Designing a nanobody against a ketosteroid isomerase-like protein

The target, a ketosteroid isomerase-like protein from Frankia: MTIAPDAVAVVRAFTTALGAGDVGTCLGLLAEDIVFAEAASLPFGGEWVGKSGFVALLKAVGRDYDVRLEPPTVDAAGDAVLVRVFGTFTSRRTGRSMPMKVLDLYRLRDGLVVRVDVYYQDCLALRELGGHPSDGAAEAATR

The starting nanobody: EVQLVESGGGLVQAGGSLRLSCVASGITSLSPIMAWYRQPPGNERDWVATILGERTFYADSVKGRFTVSRDNAKNTLYLQMNSLEPEDTATYYCWDTERQIWGQGTLVTVSS

Modelled complex:
Amino acid sequence: MTIAPDAVAVVRAFTTALGAGDVGTCLGLLAEDIVFAEAASLPFGGEWVGKSGFVALLKAVGRDYDVRLEPPTVDAAGDAVLVRVFGTFTSRRTGRSMPMKVLDLYRLRDGLVVRVDVYYQDCLALRELGGHPSDGAAEAATR
Amino acid sequence: EVQLVESGGGLVQAGGSLRLSCVASGITSLSPIMAWYRQPPGNERDWVATILGERTFYADSVKGRFTVSRDNAKNTLYLQMNSLEPEDTATYYCWDTERQIWGQGTLVTVSS
Repeated sequence: MTIAPDAVAVVRAFTTALGAGDVGTCLGLLAEDIVFAEAASLPFGGEWVGKSGFVALLKAVGRDYDVRLEPPTVDAAGDAVLVRVFGTFTSRRTGRSMPMKVLDLYRLRDGLVVRVDVYYQDCLALRELGGHPSDGAAEAATR
Repeated sequence: EVQLVESGGGLVQAGGSLRLSCVASGITSLSPIMAWYRQPPGNERDWVATILGERTFYADSVKGRFTVSRDNAKNTLYLQMNSLEPEDTATYYCWDTERQIWGQGTLVTVSS
């Protein structure tokens, strides 16, 4: 089964709008029941549901990081769209930066984005950059 | 230099219609992604509508009443606004998503 002809164009529009901070256009390209699935080990990990979930996700990421993304590559991948992302994450707490490679797997329904699964090359390093050591931050919060 | 200039705003009674235009100069073609935003008096800018090629997308508050369209030969983006309500009163801005350029805005006032 091949992907619908306009799917790559829709995903490219979404990534362009996201990179430009055009949140309104992003919201317009999402299905009402959109799910963003972020890596569970990150401070913004888990499933973010709906358009309000997307906005909350942007806020959660921005709490710990300033993110600068290179223009991604967007390709059909079977019945999905694969986005290859290269970015620089900067800790808001310390000002330290690191590069990160990310793969986003997009699924569409009726020309709208309905699911995004996000895969980071190094979740542990990204978590630590944001000030969330695996054991130390949890112990500090319970004291 | 690339400039976006909106026009077509004005005073209209509730239930009325207006068509806004946004003319782009300094470019050979409009970006594939163009949008309309509006700023109500004393408030933040709110997203209204986006056009991606032939596909159109709308904020819930305007869906069914507003139509975004484009004429690539004239480098012009349009917003047809029908069944206007006082809550639609705002300065309307054209936005080029790829170039990250705002127009200067055109005021729409809807009286009850």

The site is a largely helical surface of the target running from Asp6 to Leu29, with Asp22 in a loop and Gly111 and Leu112 alongside. The nanobody, numbered sequentially along its chain, meets it with all three CDR loops and part of its framework. Every structure and binding outcome here is computed, not measured. Each design is compared with the parent sequence, meaning the best one so far.

Q: How is a design with Leu52 to Asn and Phe57 to Asn predicted to fare against the parent sequence?

A: It fares worse. In the binder's CDR2, Leu52 rests on the target's Val10 and Ala13, and Phe57 on Gly28, Leu29 and Leu112. The variant cannot be placed reliably. Polar amides probably suit this greasy patch poorly, though neither substitution can be blamed alone.

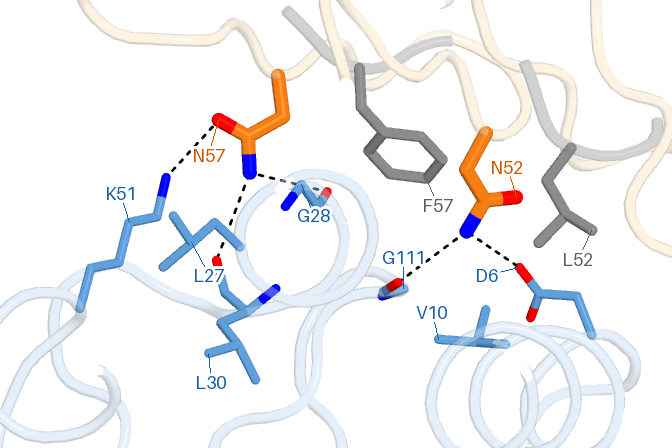
Leu52 to Asn and Phe57 to Asn near the target's Val10 and Gly28, with old side chains gray, new ones orange and target residues blue. The close-ups each come from a single predicted structure, whose polar contacts are dashed; some don't hold up in repeat predictions, and the text doesn't count them.

Q: Is the Ile33 to Met design predicted to bind less well than its parent?

A: No, it binds better in the model and becomes the parent sequence. Both side chains at this CDR1 position lie against the target's Ala13 and Thr16, so the contacts do not explain the gain. Flexible, unbranched methionine may settle more easily against the helix.

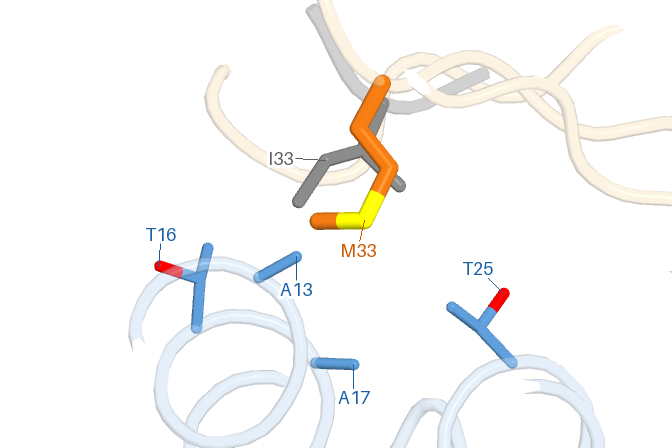
Ile33 to Met with the target's Ala13 and Thr16.

Q: True or false: Thr97 to Leu strengthens predicted binding.

A: False; it gets weaker. Thr97, in CDR3, touches the target's Ala17 and hydrogen bonds to Asp22. Leucine has no hydroxyl to make that bond, which may be why no dependable pose emerges.

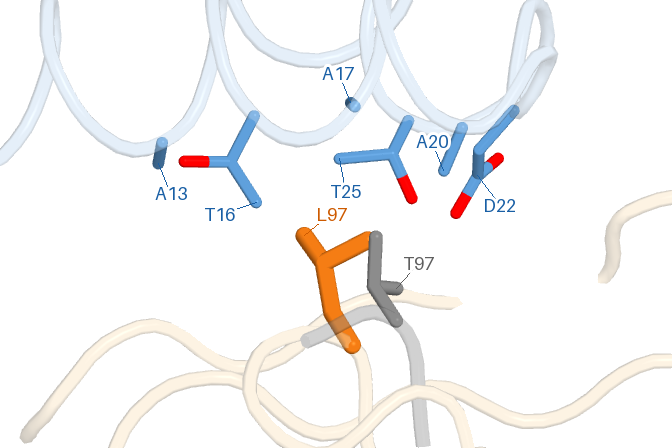
Thr97 to Leu with the target's Ala17 and Asp22.

Q: Is Leu52 to Trp likely to strengthen binding?

A: No, it is predicted to weaken it. Leu52 now contacts only the target's Ala13, and with tryptophan the binder's placement is uncertain. The large ring may not fit so close to the helix.

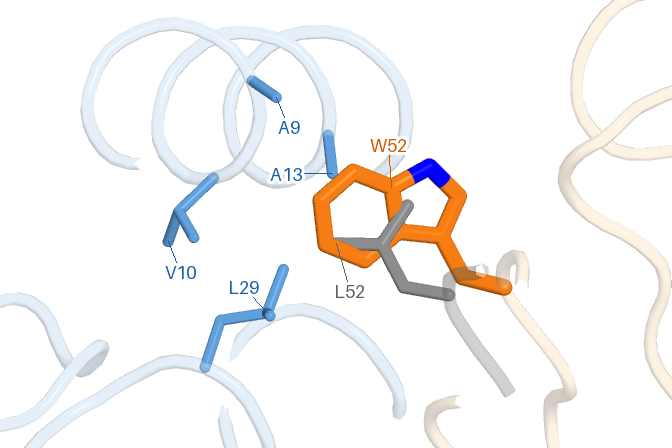
Leu52 to Trp with the target's Val10 and Ala13.

Q: How does Met33 to Phe with Phe57 to Gln compare in the predictions?

A: It fares far worse, with no convincing complex. A rigid ring replaces methionine at the target's Ala13 and Thr16, while a polar group replaces the ring at Leu29 and Leu112. Either could be responsible.

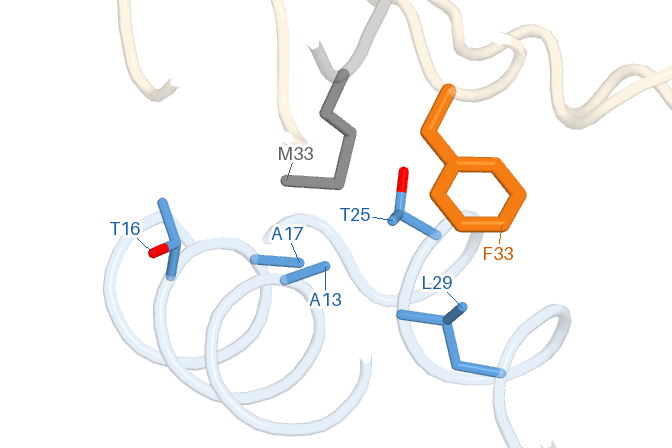
Met33 to Phe with the target's Ala13, Thr16 and Ala17.

Q: Is the Met33 to Trp design expected to bind less well than the parent sequence?

A: Yes, predicted binding is much poorer, and the pose is unresolved. With only this position changed, the result suggests that methionine's place against the target's Ala13 and Thr16 cannot take a bulky aromatic.

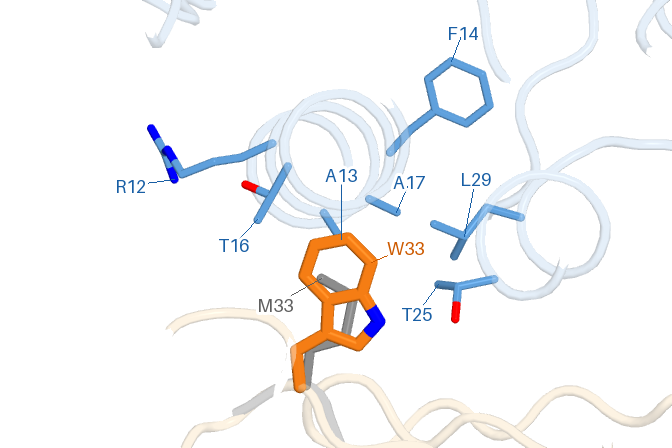
Met33 to Trp, laid onto the parent's pose, with the target's Ala13 and Thr16.

Q: True or false: Arg55 to Glu with Thr97 to Gly strengthens modelled binding.

A: False; it gets much weaker, and no trustworthy pose results. Arg55, in CDR2, hydrogen bonds to the backbone of the target's Gly111. Glutamate cannot donate that bond and may be repelled by nearby Asp6, while glycine gives up threonine's bond to Asp22. Their effects cannot be separated.

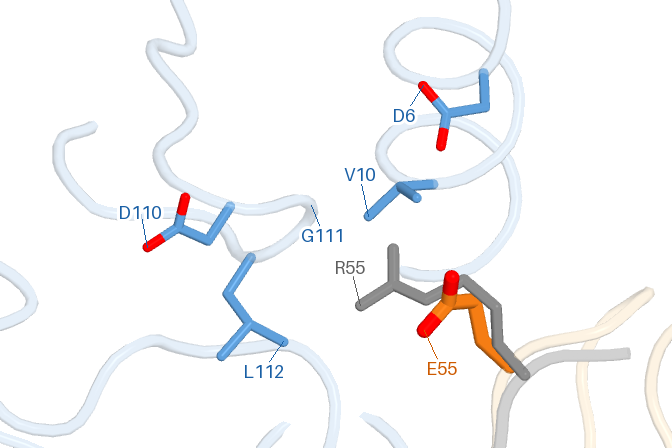
Arg55 to Glu, laid onto the parent's pose, with the target's Asp6, Asp110 and Gly111.

Q: Is Gln100 to Arg likely to strengthen binding?

A: Yes, the predicted gain is large, and this design becomes the parent sequence. Gln100, in CDR3, simply leans on the target's Ala20. Arginine keeps that contact and adds a hydrogen bond to the Gly19 backbone, plausibly because it reaches farther. The binder's Met33 also picks up the target's Thr25.

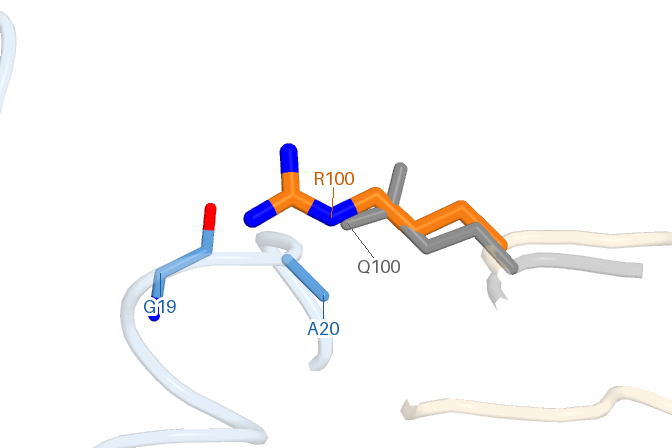
Gln100 to Arg with the target's Gly19 and Ala20.

Q: How is Thr97 to Leu predicted to fare now that the parent carries Arg100?

A: It fares far worse. Leucine still touches the target's Ala17 and Asp22 and reaches Thr25, but loses Thr16 and the hydrogen bond to Asp22. The binder's Met33 loses Thr25. Pressing a nonpolar group against a carboxylate may be costly.

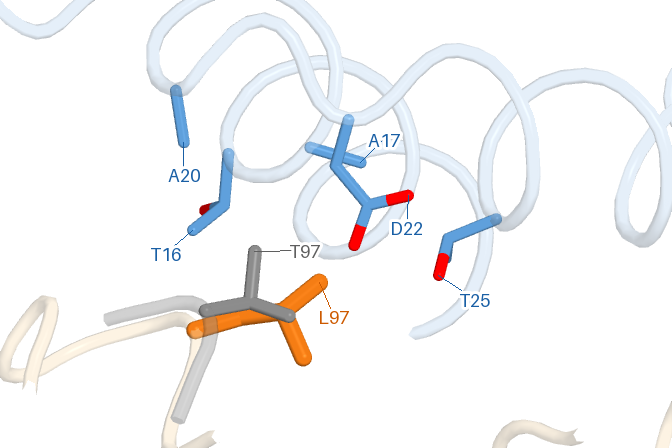
Thr97 to Leu with the target's Ala17, Asp22 and Thr25.

Q: Is a design with Ala35 to Tyr and Phe57 to Leu predicted to bind less well?

A: Yes, far less well in the model, which finds no secure placement. Ala35, in CDR1, just grazes the target's Asp22 and Thr25, so tyrosine may crowd them. Leucine may also cover Leu29 and Leu112 less fully than phenylalanine. Either or both could matter.

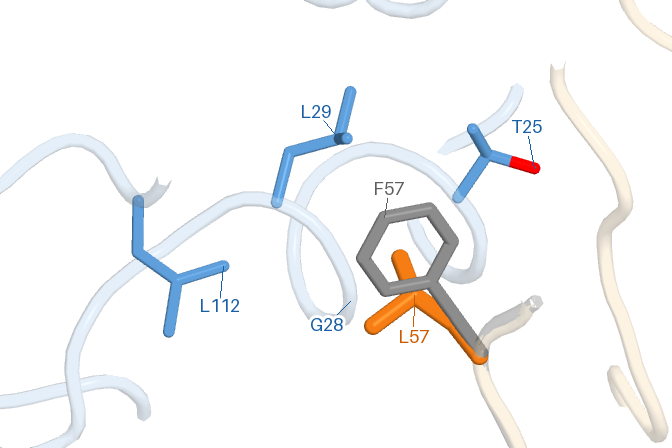
Phe57 to Leu, laid onto the parent's pose, with the target's Gly28, Leu29 and Leu112.

Q: True or false: Leu52 to Val strengthens computed binding.

A: False; it gets weaker. Valine keeps leucine's contact with the target's Ala13, while the binder's Met33 shifts from Thr16 to Ala17. These small changes offer no clear explanation.

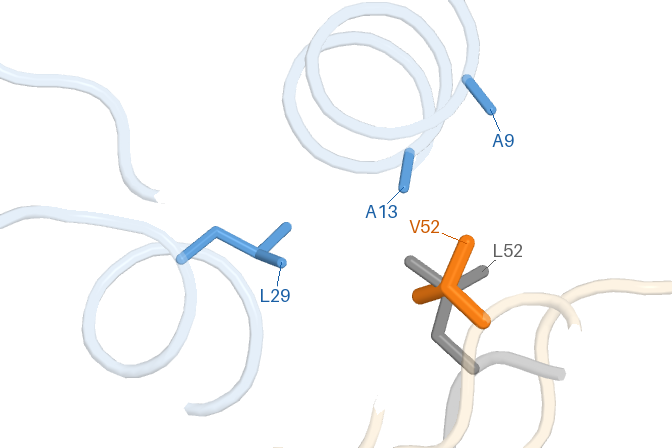
Leu52 to Val with the target's Ala9 and Ala13.

Q: Are Leu52 to Val and Thr97 to Leu together likely to strengthen binding?

A: Yes, predicted binding improves, and both enter the parent sequence, although each does harm alone. Val52 touches the target's Ala9 as well as Ala13. Leu97 sits on Ala17 and Thr25, giving up Thr16 and all contact with Asp22, and the binder's Met33 trades Thr25 for Arg12. Perhaps the shorter valine lets the binder shift so that leucine clears the carboxylate.

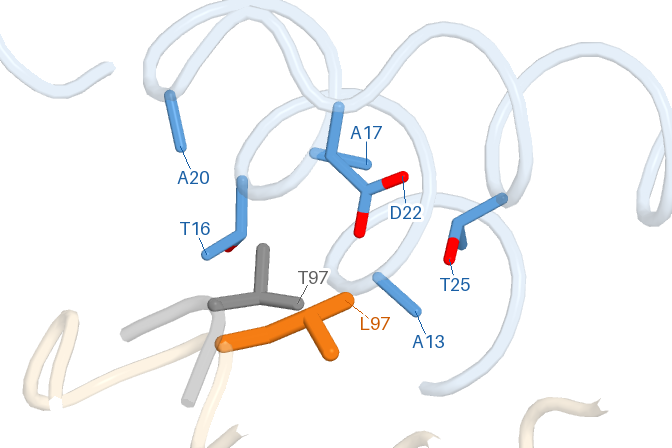
Thr97 to Leu with the target's Ala17, Asp22 and Thr25.

Q: How does Val52 to Leu with Leu97 to Arg fare in the model?

A: It fares far worse, and its pose is in doubt. The substitutions undo the pairing that meets the target's Ala9, Ala13, Ala17 and Thr25. Arginine might seem a match for Asp22, but could be too long for this spot; it is not tested alone.

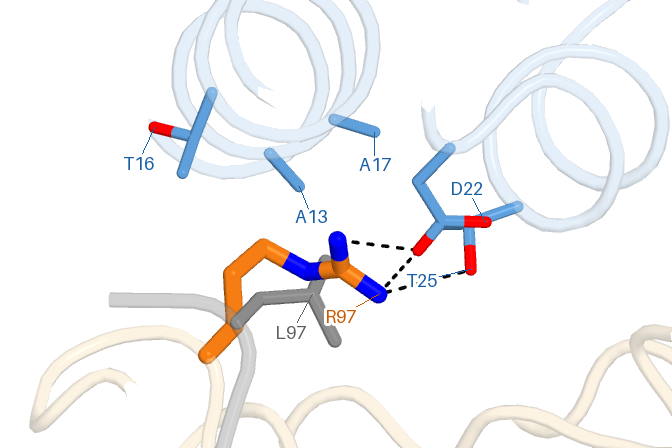
Leu97 to Arg with the target's Ala17, Asp22 and Thr25.

Q: Is a design with Phe57 to Leu and Glu98 to Tyr expected to bind less well?

A: Yes, the predicted loss is large. Leu57 keeps the target's Gly28 and Leu29 but misses Val10 and Leu112, while Tyr98, in CDR3, rests on Thr16, which glutamate only brushes. The binder's Arg55 swaps its Asp6 salt bridge for a Gly111 backbone bond, Met33 loses Arg12, Val52 loses Ala9, and Leu97 meets Asp22 again. The lost packing may matter most, but neither substitution is isolated.

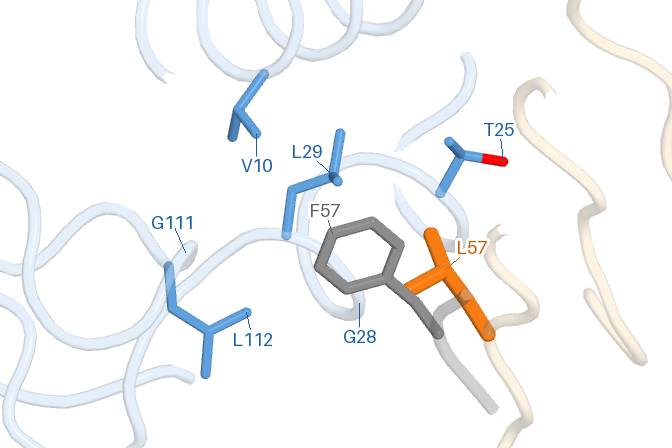
Phe57 to Leu with the target's Val10, Gly28, Leu29 and Leu112.

Q: True or false: Arg100 to Phe strengthens predicted binding.

A: False; it gets much weaker, leaving no credible pose. Phenylalanine could in principle cover the target's Ala20, but cannot hydrogen bond to the Gly19 backbone, which suggests that arginine's polar tip matters.

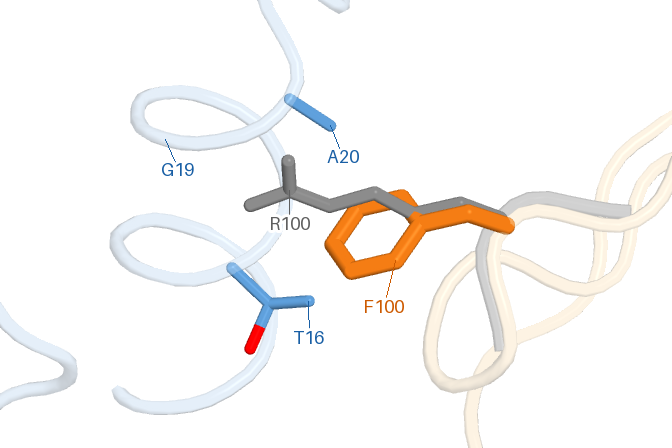
Arg100 to Phe, laid onto the parent's pose, with the target's Gly19 and Ala20.

Q: Is Arg55 to Tyr likely to strengthen binding?

A: No, it is predicted to weaken it greatly. Tyrosine still touches the target's Asp6, but loses both the salt bridge to it and the contact with Gly111. This acidic corner appears to favor a positive charge.

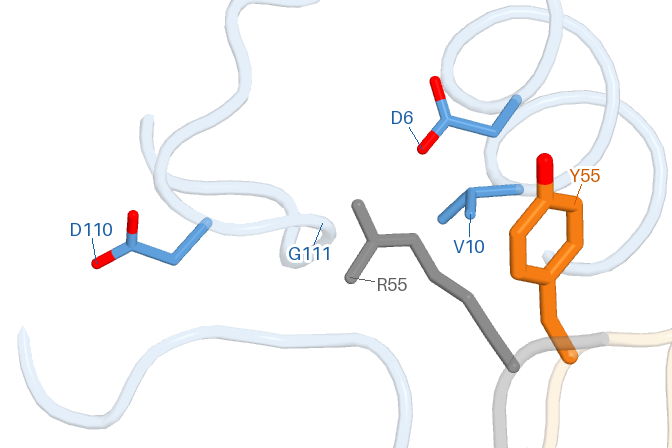
Arg55 to Tyr with the target's Asp6 and Gly111.

Q: How is Arg55 to Gly with Leu97 to Val predicted to fare?

A: It fares far worse. Gly55 has no lasting contact with the target, so the Asp6 salt bridge is gone. Val97 keeps Ala17 but exchanges Thr25 for Asp22, and the binder's Met33 and Val52 lose Arg12 and Ala9. Both substitutions may contribute.

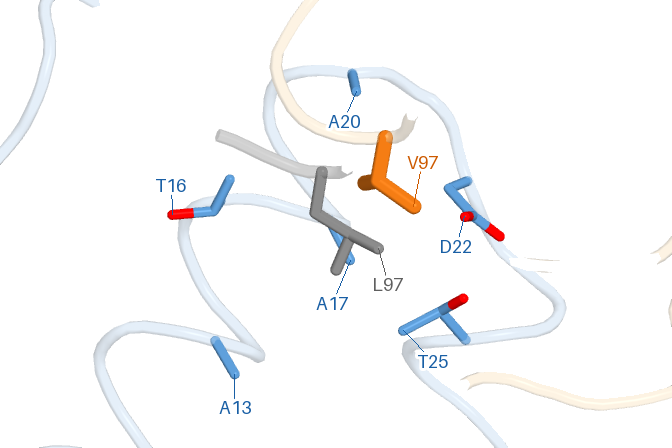
Leu97 to Val with the target's Ala17, Asp22 and Thr25.

Q: Is the Thr50 to Glu design predicted to bind less well than the parent sequence?

A: Yes, much less well in the model. Thr50, in CDR2, hydrogen bonds to the target's Thr25. Glutamate touches Thr25 and Leu29 but loses that bond. The binder's Tyr37 gains hydrogen bonds to Thr25, and Leu97 reaches Ala13, yet these apparently cannot offset placing a charge against nonpolar Leu29.

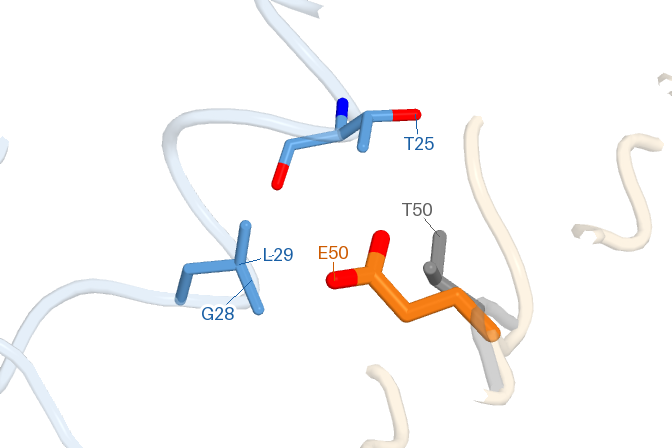
Thr50 to Glu with the target's Thr25, Gly28 and Leu29.

The best design carries Ile33 to Met, Leu52 to Val, Thr97 to Leu and Gln100 to Arg. It is predicted to bind far better than the starting nanobody, with a confidently modelled interface.

Its sequence: EVQLVESGGGLVQAGGSLRLSCVASGITSLSPMMAWYRQPPGNERDWVATIVGERTFYADSVKGRFTVSRDNAKNTLYLQMNSLEPEDTATYYCWDLERRIWGQGTLVTVSS

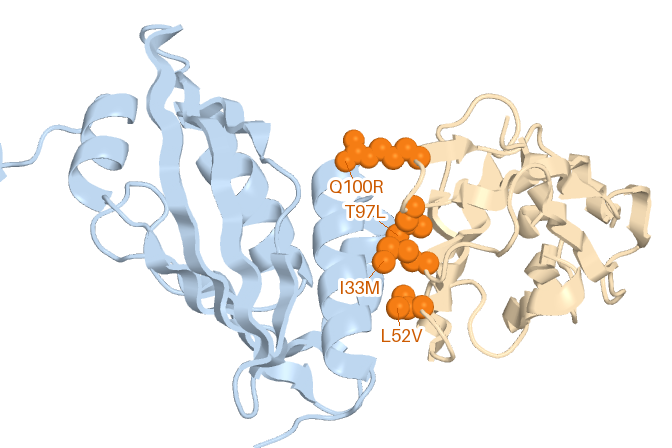
The final complex, with the target pale blue, the binder pale orange and the side chains that differ from the start as orange spheres.

The predictions favor nonpolar side chains of moderate size against the target's alanine-rich helix: Met33 on Arg12, Ala13 and Thr16, Val52 on Ala9 and Ala13, and Leu97 on Ala17 and Thr25. Val52 and Leu97 help only as a pair. Phe57 covers the target's Val10, Gly28, Leu29 and Leu112, and every design replacing it fares worse, though always with a second substitution.

Around this packing, the predictions favor well-placed polar groups: Arg55 for the target's Asp6, Arg100 for the Gly19 backbone, and the small hydroxyl of Thr50 for Thr25. The binder's Tyr37 and Trp95 hydrogen bond to Asp22, and Trp47 lies over Gly24, Thr25 and Gly28, but these positions are untested. So is its Asp60, which sits near the target's like-charged Glu32.

The models argue against bulky aromatics at binder positions 33 and 52, an acid at 50, giving up either arginine, and nonpolar side chains at 97 that press on the target's Asp22.